Mutating a nanobody against the chaperone modulatory protein CbpM

The nanobody covered a patch of CbpM, a gammaproteobacterial protein, where an N-terminal loop lies beside two helical stretches. The patch offered hydrophobic side chains, exposed backbone and charges of both signs. All structures and binding effects described here were computed by a predictive model, and none was measured at the bench.

Target sequence: MTEHYFKLSLTDICVAVRLPEAVFVELVQHDIVRPLGAEPAQWVFDTSMLAIAQRAARLHRDLELDWAAVAIVEKLIEQREQLQSENQLLRQQLDRFLDESRNF

Starting nanobody: QVQLQESGGGLVQAGGSLRLSCAASGSIFRPLIMGWYRQAPGKEREFVAGIVGRTLKNYADSVKGRFTISRDNDTVYLQMNSLKPEDTAVYYCAAAVQESPYNDKVNEYWGQGTQVTVSS

This is the structural model for those sequences.
Amino acid sequence: MTEHYFKLSLTDICVAVRLPEAVFVELVQHDIVRPLGAEPAQWVFDTSMLAIAQRAARLHRDLELDWAAVAIVEKLIEQREQLQSENQLLRQQLDRFLDESRNF
Amino acid sequence: QVQLQESGGGLVQAGGSLRLSCAASGSIFRPLIMGWYRQAPGKEREFVAGIVGRTLKNYADSVKGRFTISRDNDTVYLQMNSLKPEDTAVYYCAAAVQESPYNDKVNEYWGQGTQVTVSS
């Protein structure tokens, strides 16, 4: 079940977000995006990587962050998103157990 | 909220043609990607064709030379020629959309599907 993904080649994702291939090589080199495939011609991206690439490119361009700094920022954003998702799930589970109108 | 509306499905004899269309509505921006998937009974959903931006087209090997994807703004089309019974499936329109200029989130949307039946 992959209802939230398109599969994109390097050419596809570059056209979709209007970024040069050199930017994507940097993104992969710095582990900012992690496509499947060993070689650029075989890389497979998904739509979550579109958003990451656009943001990473803006950070690099607009804030003049080098790619190493961009990678740190992108990792922190990913961690924050994972924690937010976990928090939401835990709250839903807790609400099921405490659904007697007793709030915390 | 983005909605995708497919049309053009139906019953056709083998060797015939159908043209599917799908209009995306409710989006501030034009979709970054539009495409078609299909699912036959008892099988997994599979990619059929996609269009990135306005002109970059991709096809599954099983439909190359028979199907043509095209796009006009927020509407995507799938011209299906030389149809075979194995093309029988529910065809789903899909789109990837950036919904806000203020964040980079790209959401994927699916239509409800349109039945294509190819009789022998």
């Amino acid at each position: 079940m992959t209802e939230h993904y398109f599969k994109l080649s390097l050419t596809d994702i570059c056209v979709a977000v209007r970024l040069p291939e050199a930017v994507f090589v940097e993104l992969v080199q710095h582990d900012i995006v992690r496509p499947l495939g060993a070689e650029p011609a075989q890389w497979v991206f998904d739509t979550s990587m579109l958003a990451i690439a656009q943001r990473a490119a803006r950070l690099h361009r607009d804030l003049e962050l080098d790619w190493a700094a961009v990678a740190i920022v992108e990792k922190l954003i990913e961690q924050r998103e994972q924690l937010q998702s976990e928090n939401q799930l835990l709250r839903q589970q807790l609400d099921r157990f405490l659904d007697e109108s007793r709030n915390f | 909220q983005v909605q995708l509306q497919e049309s053009g499905g139906g019953l056709v004899q083998a060797g015939g043609s159908l043209r599917l269309s799908c209009a995306a509505s409710g989006s501030i921006f034009r979709p970054l990607i539009m495409g078609w998937y299909r699912q036959a009974p008892g099988k997994e959903r599979e990619f059929v064709a996609g269009i990135v931006g306005r002109t970059l087209k991709n096809y599954a090997d099983s439909v190359k030379g028979r199907f043509t994807i095209s796009r006009d703004n927020d509407t995507v089309y799938l011209q299906m020629n030389s149809l075979k019974p194995e093309d029988t499936a529910v065809y789903y329109c899909a789109a990837a959309v950036q919904e806000s200029p203020y964040n980079d989130k790209v959401n994927e949307y699916w239509g409800q599907g349109t039945q294509v039946t190819v009789s022998s």

Residues are numbered sequentially along each chain, without an antibody numbering scheme. The target's loop supplied His4, Tyr5, Phe6 and Leu8. One helical stretch carried Thr11, Asp12, Val15 and Ala16, and the other Thr47, Leu50, Ala51, Gln54, Arg55 and Arg58. Each step mutated the nanobody and compared the result with the parent, the best design up to that point, initially the starting sequence.

Step 1. Ile33Leu, Leu56Tyr and Asp104Val gave a variant predicted to bind much more weakly. In the parent, Ile33 in CDR1 lay against target Phe6 and Leu8, Leu56 in CDR2 covered target Thr11, Asp12 and Val15, and Asp104 in CDR3 formed a salt bridge with target Arg58. Valine cannot make that bridge, which may have mattered, but the variant could not be placed reliably enough to inspect.

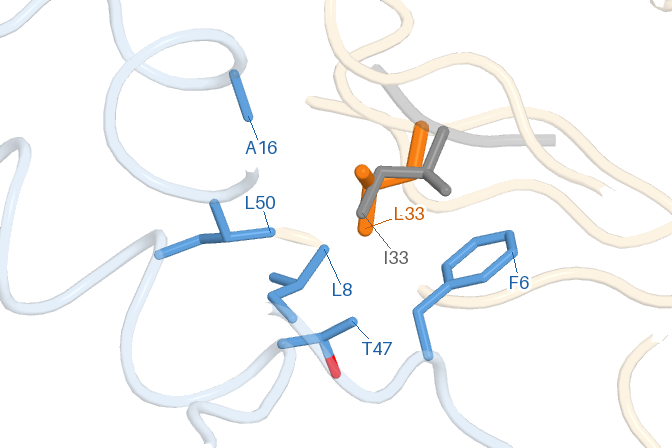
Ile33Leu near target Phe6 and Leu8, with the old side chain gray, the new one orange and target residues blue. Here and below, any dashes link polar atoms that lie close in one sampled model; a bond that most other predictions lack is treated as absent in the text.

Step 2. With Leu56Ile, Asn58Tyr and Glu108Lys, predicted binding was far weaker. Binder Asn58 had hydrogen-bonded to target Asp12, and Glu108 in CDR3 to target Thr47 and the backbone of Tyr5 and Phe6. Lysine cannot accept hydrogen bonds as glutamate does, one plausible reason that no dependable complex emerged.

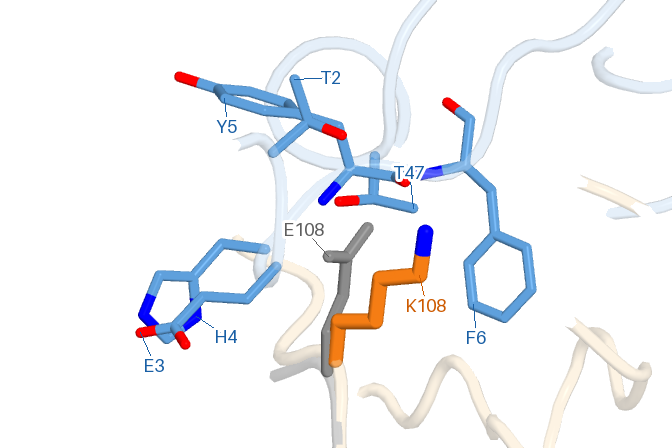
Glu108Lys, overlaid on the parent's pose, near target Tyr5, Phe6 and Thr47.

Step 3. The combination of Leu32Arg, Val52Tyr and Asp104Ile was predicted to bind much more weakly. Binder Leu32 had only grazed the target, whereas Val52 in CDR2 sat against target Asp12, Val15 and Ala16. Tyrosine may have been too large for that spot, and isoleucine removed the salt bridge. The variant's placement was uncertain.

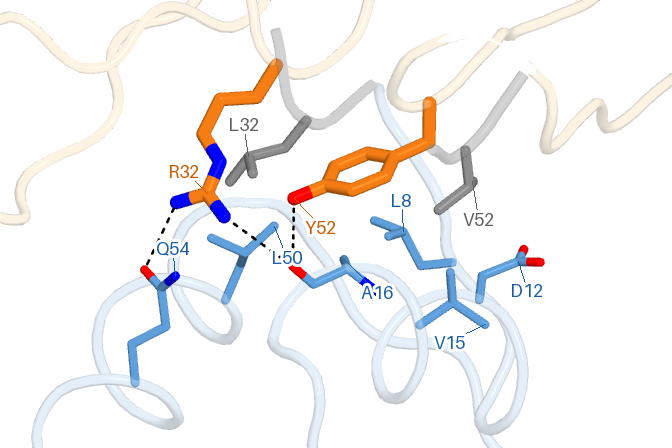
Val52Tyr and Leu32Arg near target Asp12, Val15, Ala16 and Leu50.

Step 4. Ala95Glu and Val106Gly, both in CDR3, weakened predicted binding. Binder Ala95 had brushed target Phe6, and Val106 had rested on target Leu50. Adding a charge near one hydrophobic residue and stripping the cover from another could each be costly, although there was no trustworthy structure to check.

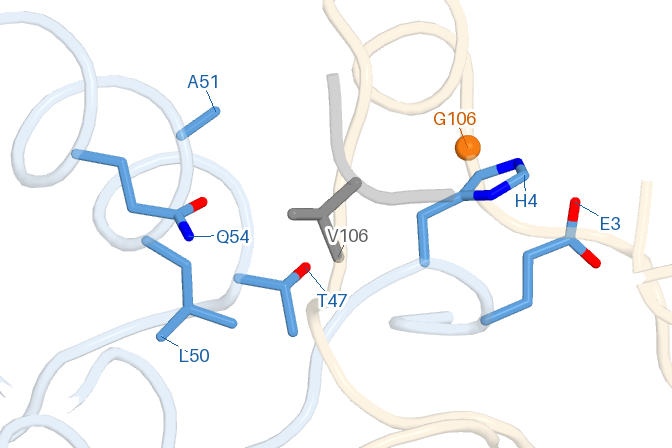
Val106Gly, overlaid on the parent's pose, near target Thr47, Leu50 and Ala51.

Step 5. Much weaker binding was predicted for Ile33Thr with Val106Thr, and the model settled on no clear arrangement. Threonine keeps the branched shape of both residues but adds a hydroxyl. Target Phe6, Leu8 and Leu50 have no side-chain partner for that group, so greater polarity was a likely liability.

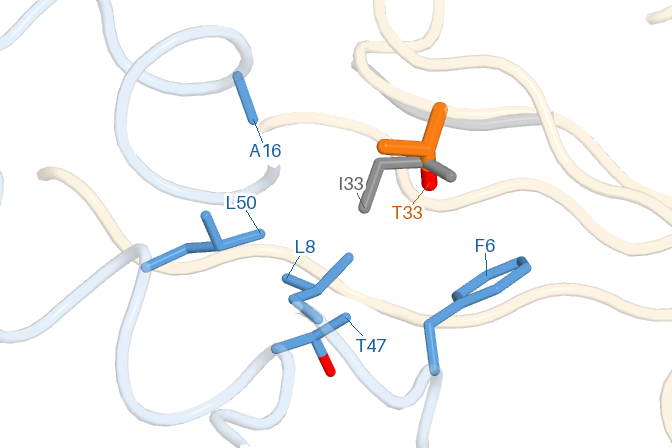
Ile33Thr, overlaid on the parent's pose, near target Phe6 and Leu8.

Step 6. A variant carrying Asp104Val, Val106Gln and Glu108Thr was predicted to bind far more weakly and lacked a reliable pose. It gave up the charge paired with target Arg58, put a polar amide where valine had met target Leu50, and shortened the side chain that reached the target's loop. Any of these could have contributed.

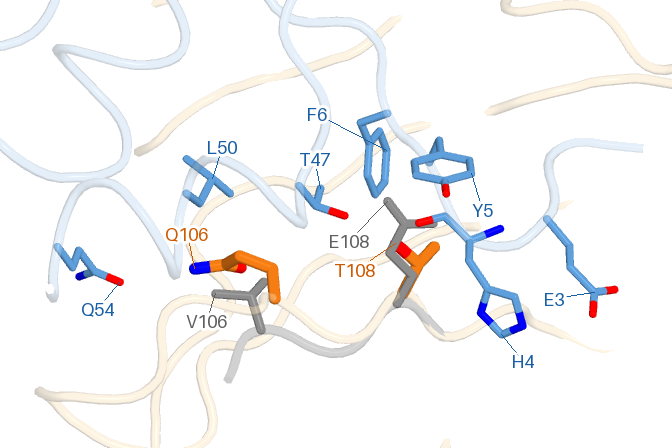
Glu108Thr and Val106Gln, overlaid on the parent's pose, near target Tyr5, Phe6, Thr47 and Leu50.

Step 7. Ala96Lys and Asp104Ala sharply weakened predicted binding, leaving the complex ill-defined. Binder Ala96 in CDR3 had lain against target Phe6, where a long charged chain probably fitted poorly. Alanine at 104 could not pair with target Arg58.

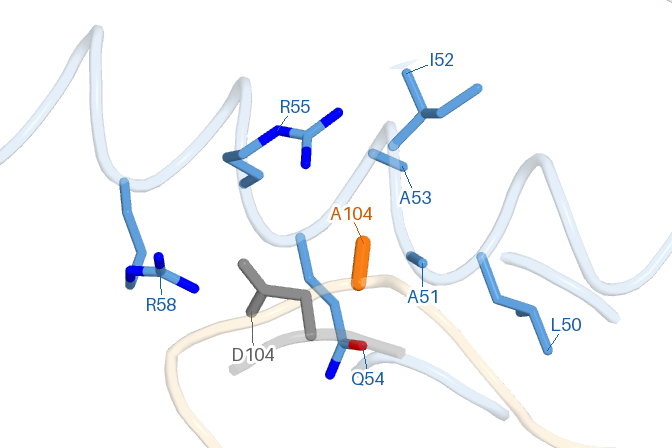
Asp104Ala, overlaid on the parent's pose, near target Ala51, Arg55 and Arg58.

Step 8. A variant carrying Leu32Tyr, Leu56His and Val106Ile was predicted to bind more tightly and became the parent. Where leucine had made only glancing contact, binder Tyr32 lay against target Leu50 and Gln54. His56 lost target Thr11 but kept Val15 and gained a hydrogen bond to Asp12. Ile106 extended from target Leu50 to Ala51, which binder Asp104 no longer touched. Fuller packing and the new polar contact may both have helped, but their shares could not be separated.

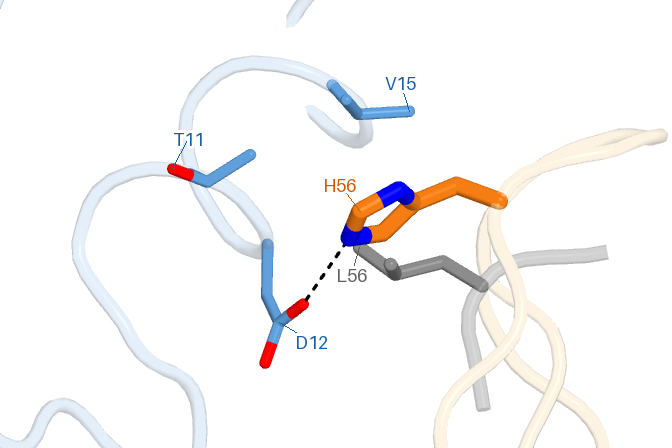
Leu56His near target Thr11, Asp12 and Val15.

Step 9. Predicted binding became much weaker with Ala96Val, Asn107Met and Glu108Val, and no convincing pose remained. Binder Asn107 had made no consistent contact. Valine at 108 could not reproduce the hydrogen bonds to the target's loop and Thr47, while valine at 96 may have crowded target Phe6.

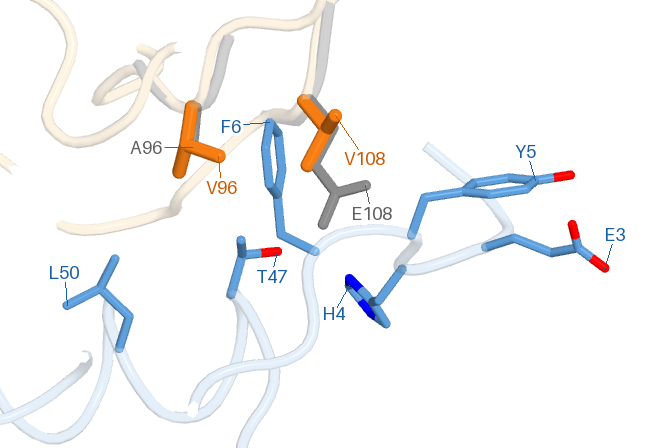
Glu108Val and Ala96Val, overlaid on the parent's pose, near target Tyr5, Phe6 and Thr47.

Step 10. Gly53Asn with Lys105Asp was predicted to bind more weakly. Binder Asn53 in CDR2 added a hydrogen bond to the backbone of target Val15, and residue 105 in CDR3 only skimmed target Ala51 before and after. These contacts did not explain the decline.

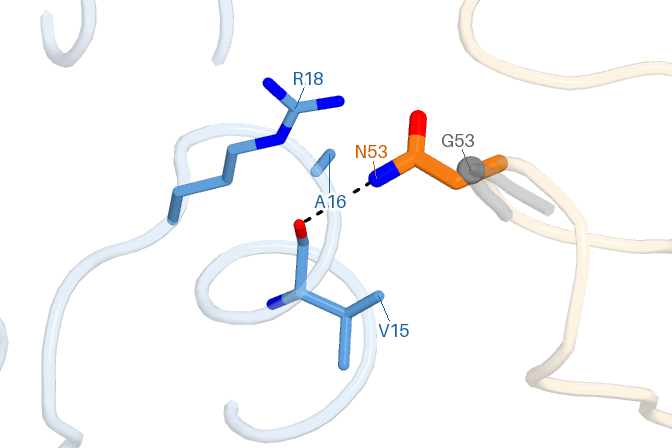
Gly53Asn near target Val15, Ala16 and Arg18.

Step 11. Pairing Gly53Asn with Thr55Asp left predicted binding about the same, and the parent was kept. Binder Asn53 again bonded to the backbone of target Val15, while binder Val52 lost its contact with target Asp12. Binder residue 55 had no lasting contact in either form. An extra hydrogen bond thus did not guarantee a gain.

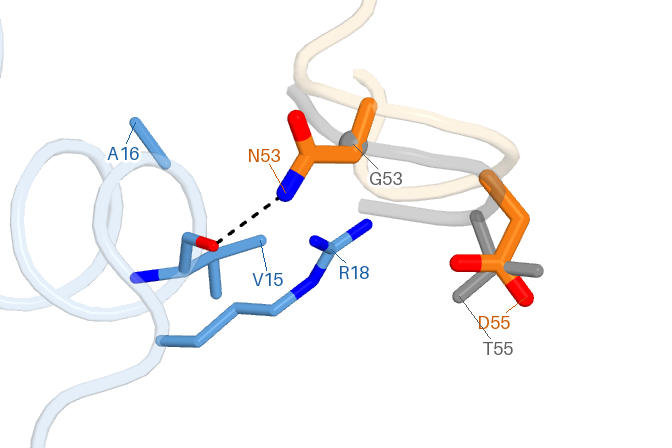
Gly53Asn and Thr55Asp near target Val15, Ala16 and Arg18.

Step 12. Tyr32Phe, Asn58Lys and Ala96Tyr were together predicted to bind far more weakly, with no dependable placement. Binder residue 32 lost its hydroxyl, and a large ring replaced the methyl beside target Phe6. Lysine at binder position 58 might seem a natural partner for target Asp12, but it is much longer than the asparagine that had bonded there.

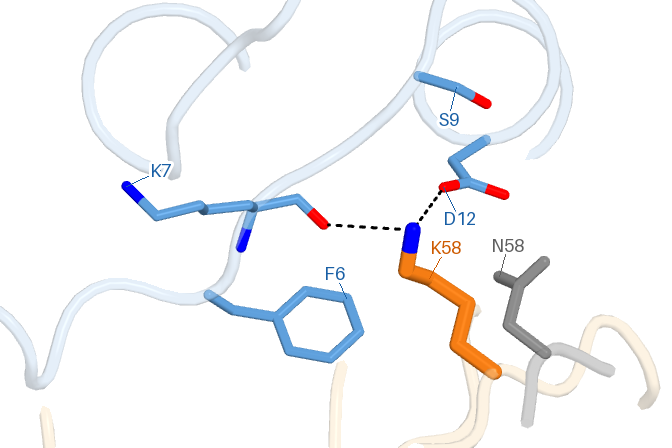
Asn58Lys near target Ser9 and Asp12.

Step 13. For Tyr32Phe, Asn58Ile and Glu108Lys, the prediction was much weaker binding. Isoleucine could not hydrogen-bond to target Asp12, and lysine could not replace glutamate at the target's loop. Those losses could account for the uncertain pose, so the step said little about the hydroxyl of binder Tyr32.

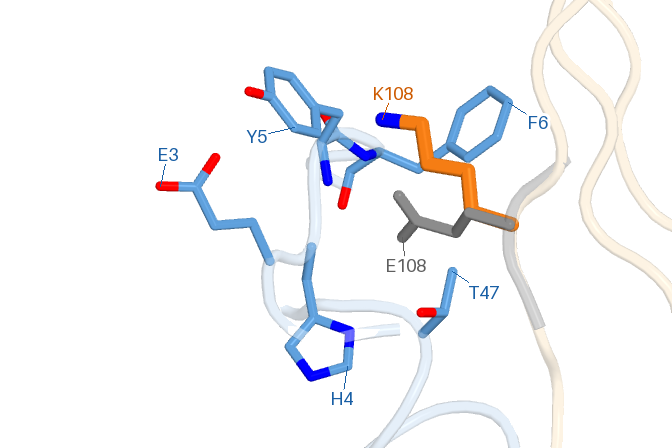
Glu108Lys, overlaid on the parent's pose, near target His4, Tyr5, Phe6 and Thr47.

Step 14. Ile33Val, Val52Thr and Ala94Val greatly weakened predicted binding, and the complex could not be modelled with confidence. Binder Ile33 and Ala94, the latter in CDR3, had both touched target Phe6; one shrank and the other grew. Threonine brought polarity next to target Val15 and Ala16. That such modest changes were collectively costly suggested a close fit.

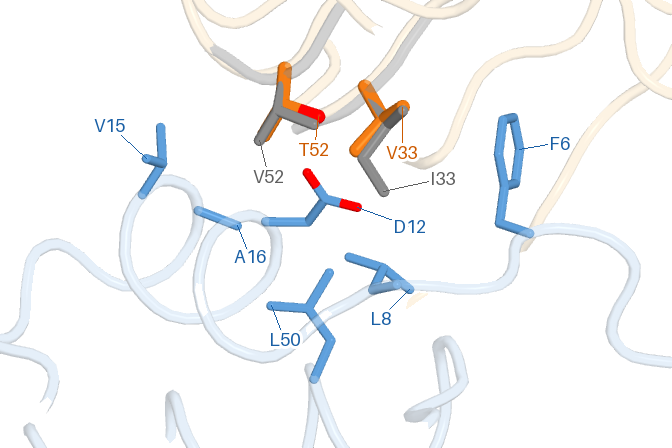
Val52Thr and Ile33Val, overlaid on the parent's pose, near target Phe6, Leu8, Val15 and Ala16.

Step 15. The variant with Val52Ala, His56Leu and Ala94Arg was predicted to bind much more weakly and had no clear pose. Leucine at 56 could not hydrogen-bond to target Asp12, but the starting design had tolerated it. Lost packing at binder position 52, or a bulky charge beside target Phe6, seemed likelier causes.

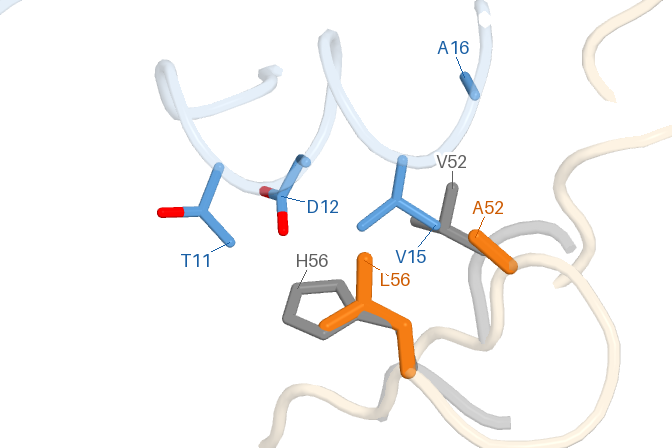
His56Leu and Val52Ala, overlaid on the parent's pose, near target Asp12, Val15 and Ala16.

Step 16. With His56Arg and Ile106Val, predicted binding was tighter, and this variant became the parent. Binder Arg56 formed a salt bridge with target Asp12 and lay across Thr11 and Val15, a surface suited to a long chain with a positive tip. Val106 kept target Leu50 but released Ala51, while binder Asp104 shifted its packing from target Arg55 to Ala51. Neither mutation was tested alone.

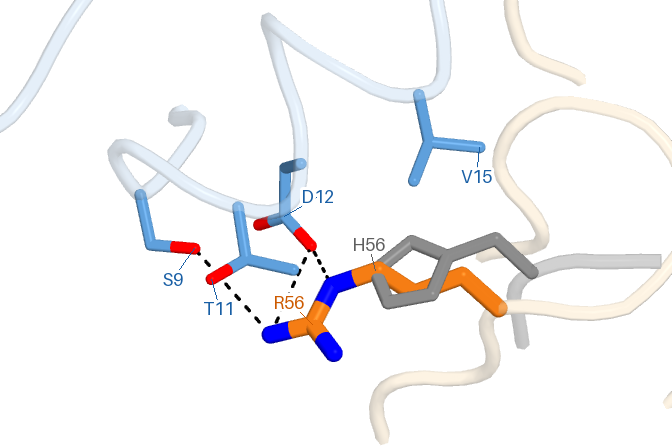
His56Arg near target Thr11, Asp12 and Val15.

Step 17. Pro31Ile, Gly53Asn and Val106Ile produced a design predicted to bind more tightly, and all three were carried forward. Binder Ile106 regained target Ala51, Asn53 bonded to the backbone of target Val15, and Asp104 moved back to target Arg55. Ile31 made no steady contact, but neighboring Arg30 gained a hydrogen bond to the backbone of target Ala16, despite approaching the like-charged target Arg18. Replacing proline may have let CDR1 adjust. Binder Tyr32 lost a hydrogen bond to target Gln54, and framework Tyr37 lost its packing against target Phe6, so the gain came with trade-offs.

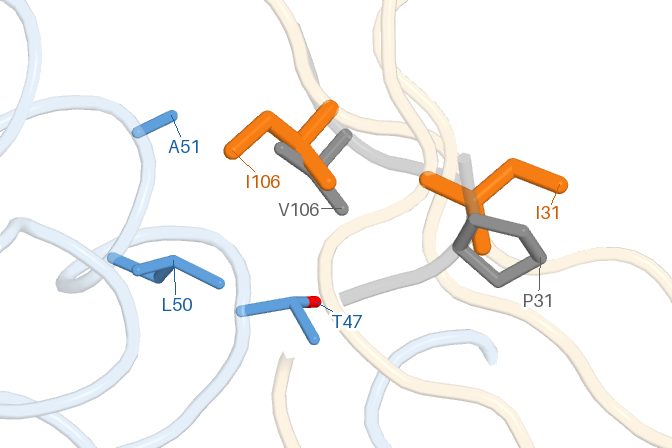
Val106Ile and Pro31Ile, with target Thr47, Leu50 and Ala51.

Step 18. Arg56His and Lys105Asp made little difference to predicted binding, so the parent stayed. Histidine exchanged the salt bridge with target Asp12 for a hydrogen bond and lost target Thr11, while binder Tyr37 recovered its contact with target Phe6. Binder residue 105 stayed clear of the target. Apparently either arginine or histidine could serve at 56.

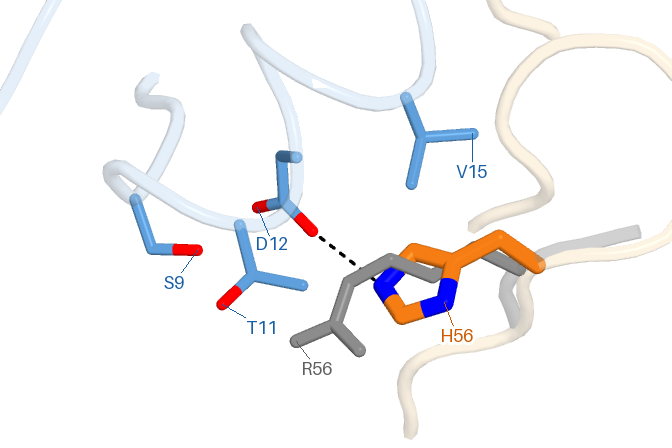
Arg56His near target Thr11, Asp12 and Val15.

Step 19. A variant with Arg54Asp, Thr55Asp and Arg56His was predicted to bind about as tightly as the parent, which was retained. Neither new aspartate engaged the target, perhaps explaining why so large a change in charge was tolerated. Binder His56 again hydrogen-bonded to target Asp12, although Val52 lost contact with that residue.

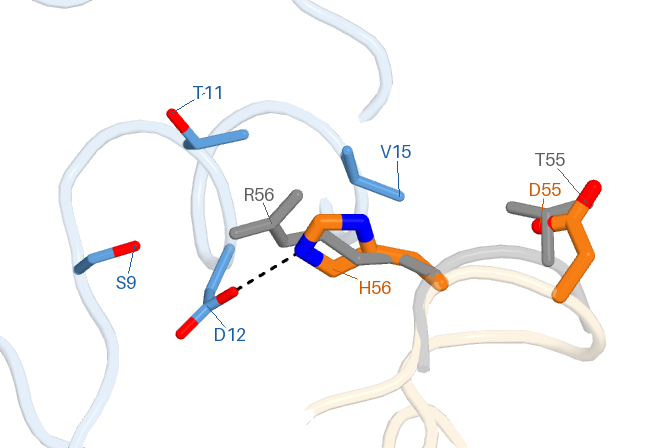
Arg56His and Thr55Asp near target Thr11, Asp12 and Val15.

The best design came from step 17. It differed from the start by Pro31Ile, Leu32Tyr, Gly53Asn, Leu56Arg and Val106Ile, had a confidently modelled interface, and was predicted to bind much more tightly than the starting nanobody.

Final nanobody: QVQLQESGGGLVQAGGSLRLSCAASGSIFRIYIMGWYRQAPGKEREFVAGIVNRTRKNYADSVKGRFTISRDNDTVYLQMNSLKPEDTAVYYCAAAVQESPYNDKINEYWGQGTQVTVSS

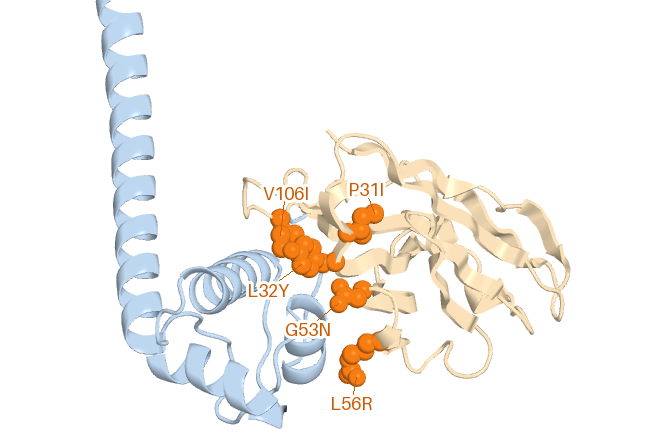
The final complex, with the target pale blue, the binder pale orange and side chains that differ from the start as orange spheres.

Because mutations always came in groups, preferences at single positions remain inferences. The predictions favored a close nonpolar fit around target Phe6 and Leu8, supplied by binder Ile33 and the small Ala94 and Ala96. They favored binder Val52 against target Val15 and Ala16, and Tyr32 with isoleucine or valine at 106 over target Leu50. The polar anchors were binder Glu108 at the target's loop backbone and Thr47, binder Asp104 at target Arg58, and binder Asn58 with arginine or histidine at 56 around target Asp12. Binder Arg30 and Asn53 added backbone hydrogen bonds of uncertain individual value.

The predictions argued against replacing binder Asn58, Asp104 or Glu108, enlarging the alanines beside target Phe6, reshaping Ile33 or Val52, or putting glycine or a polar side chain at 106.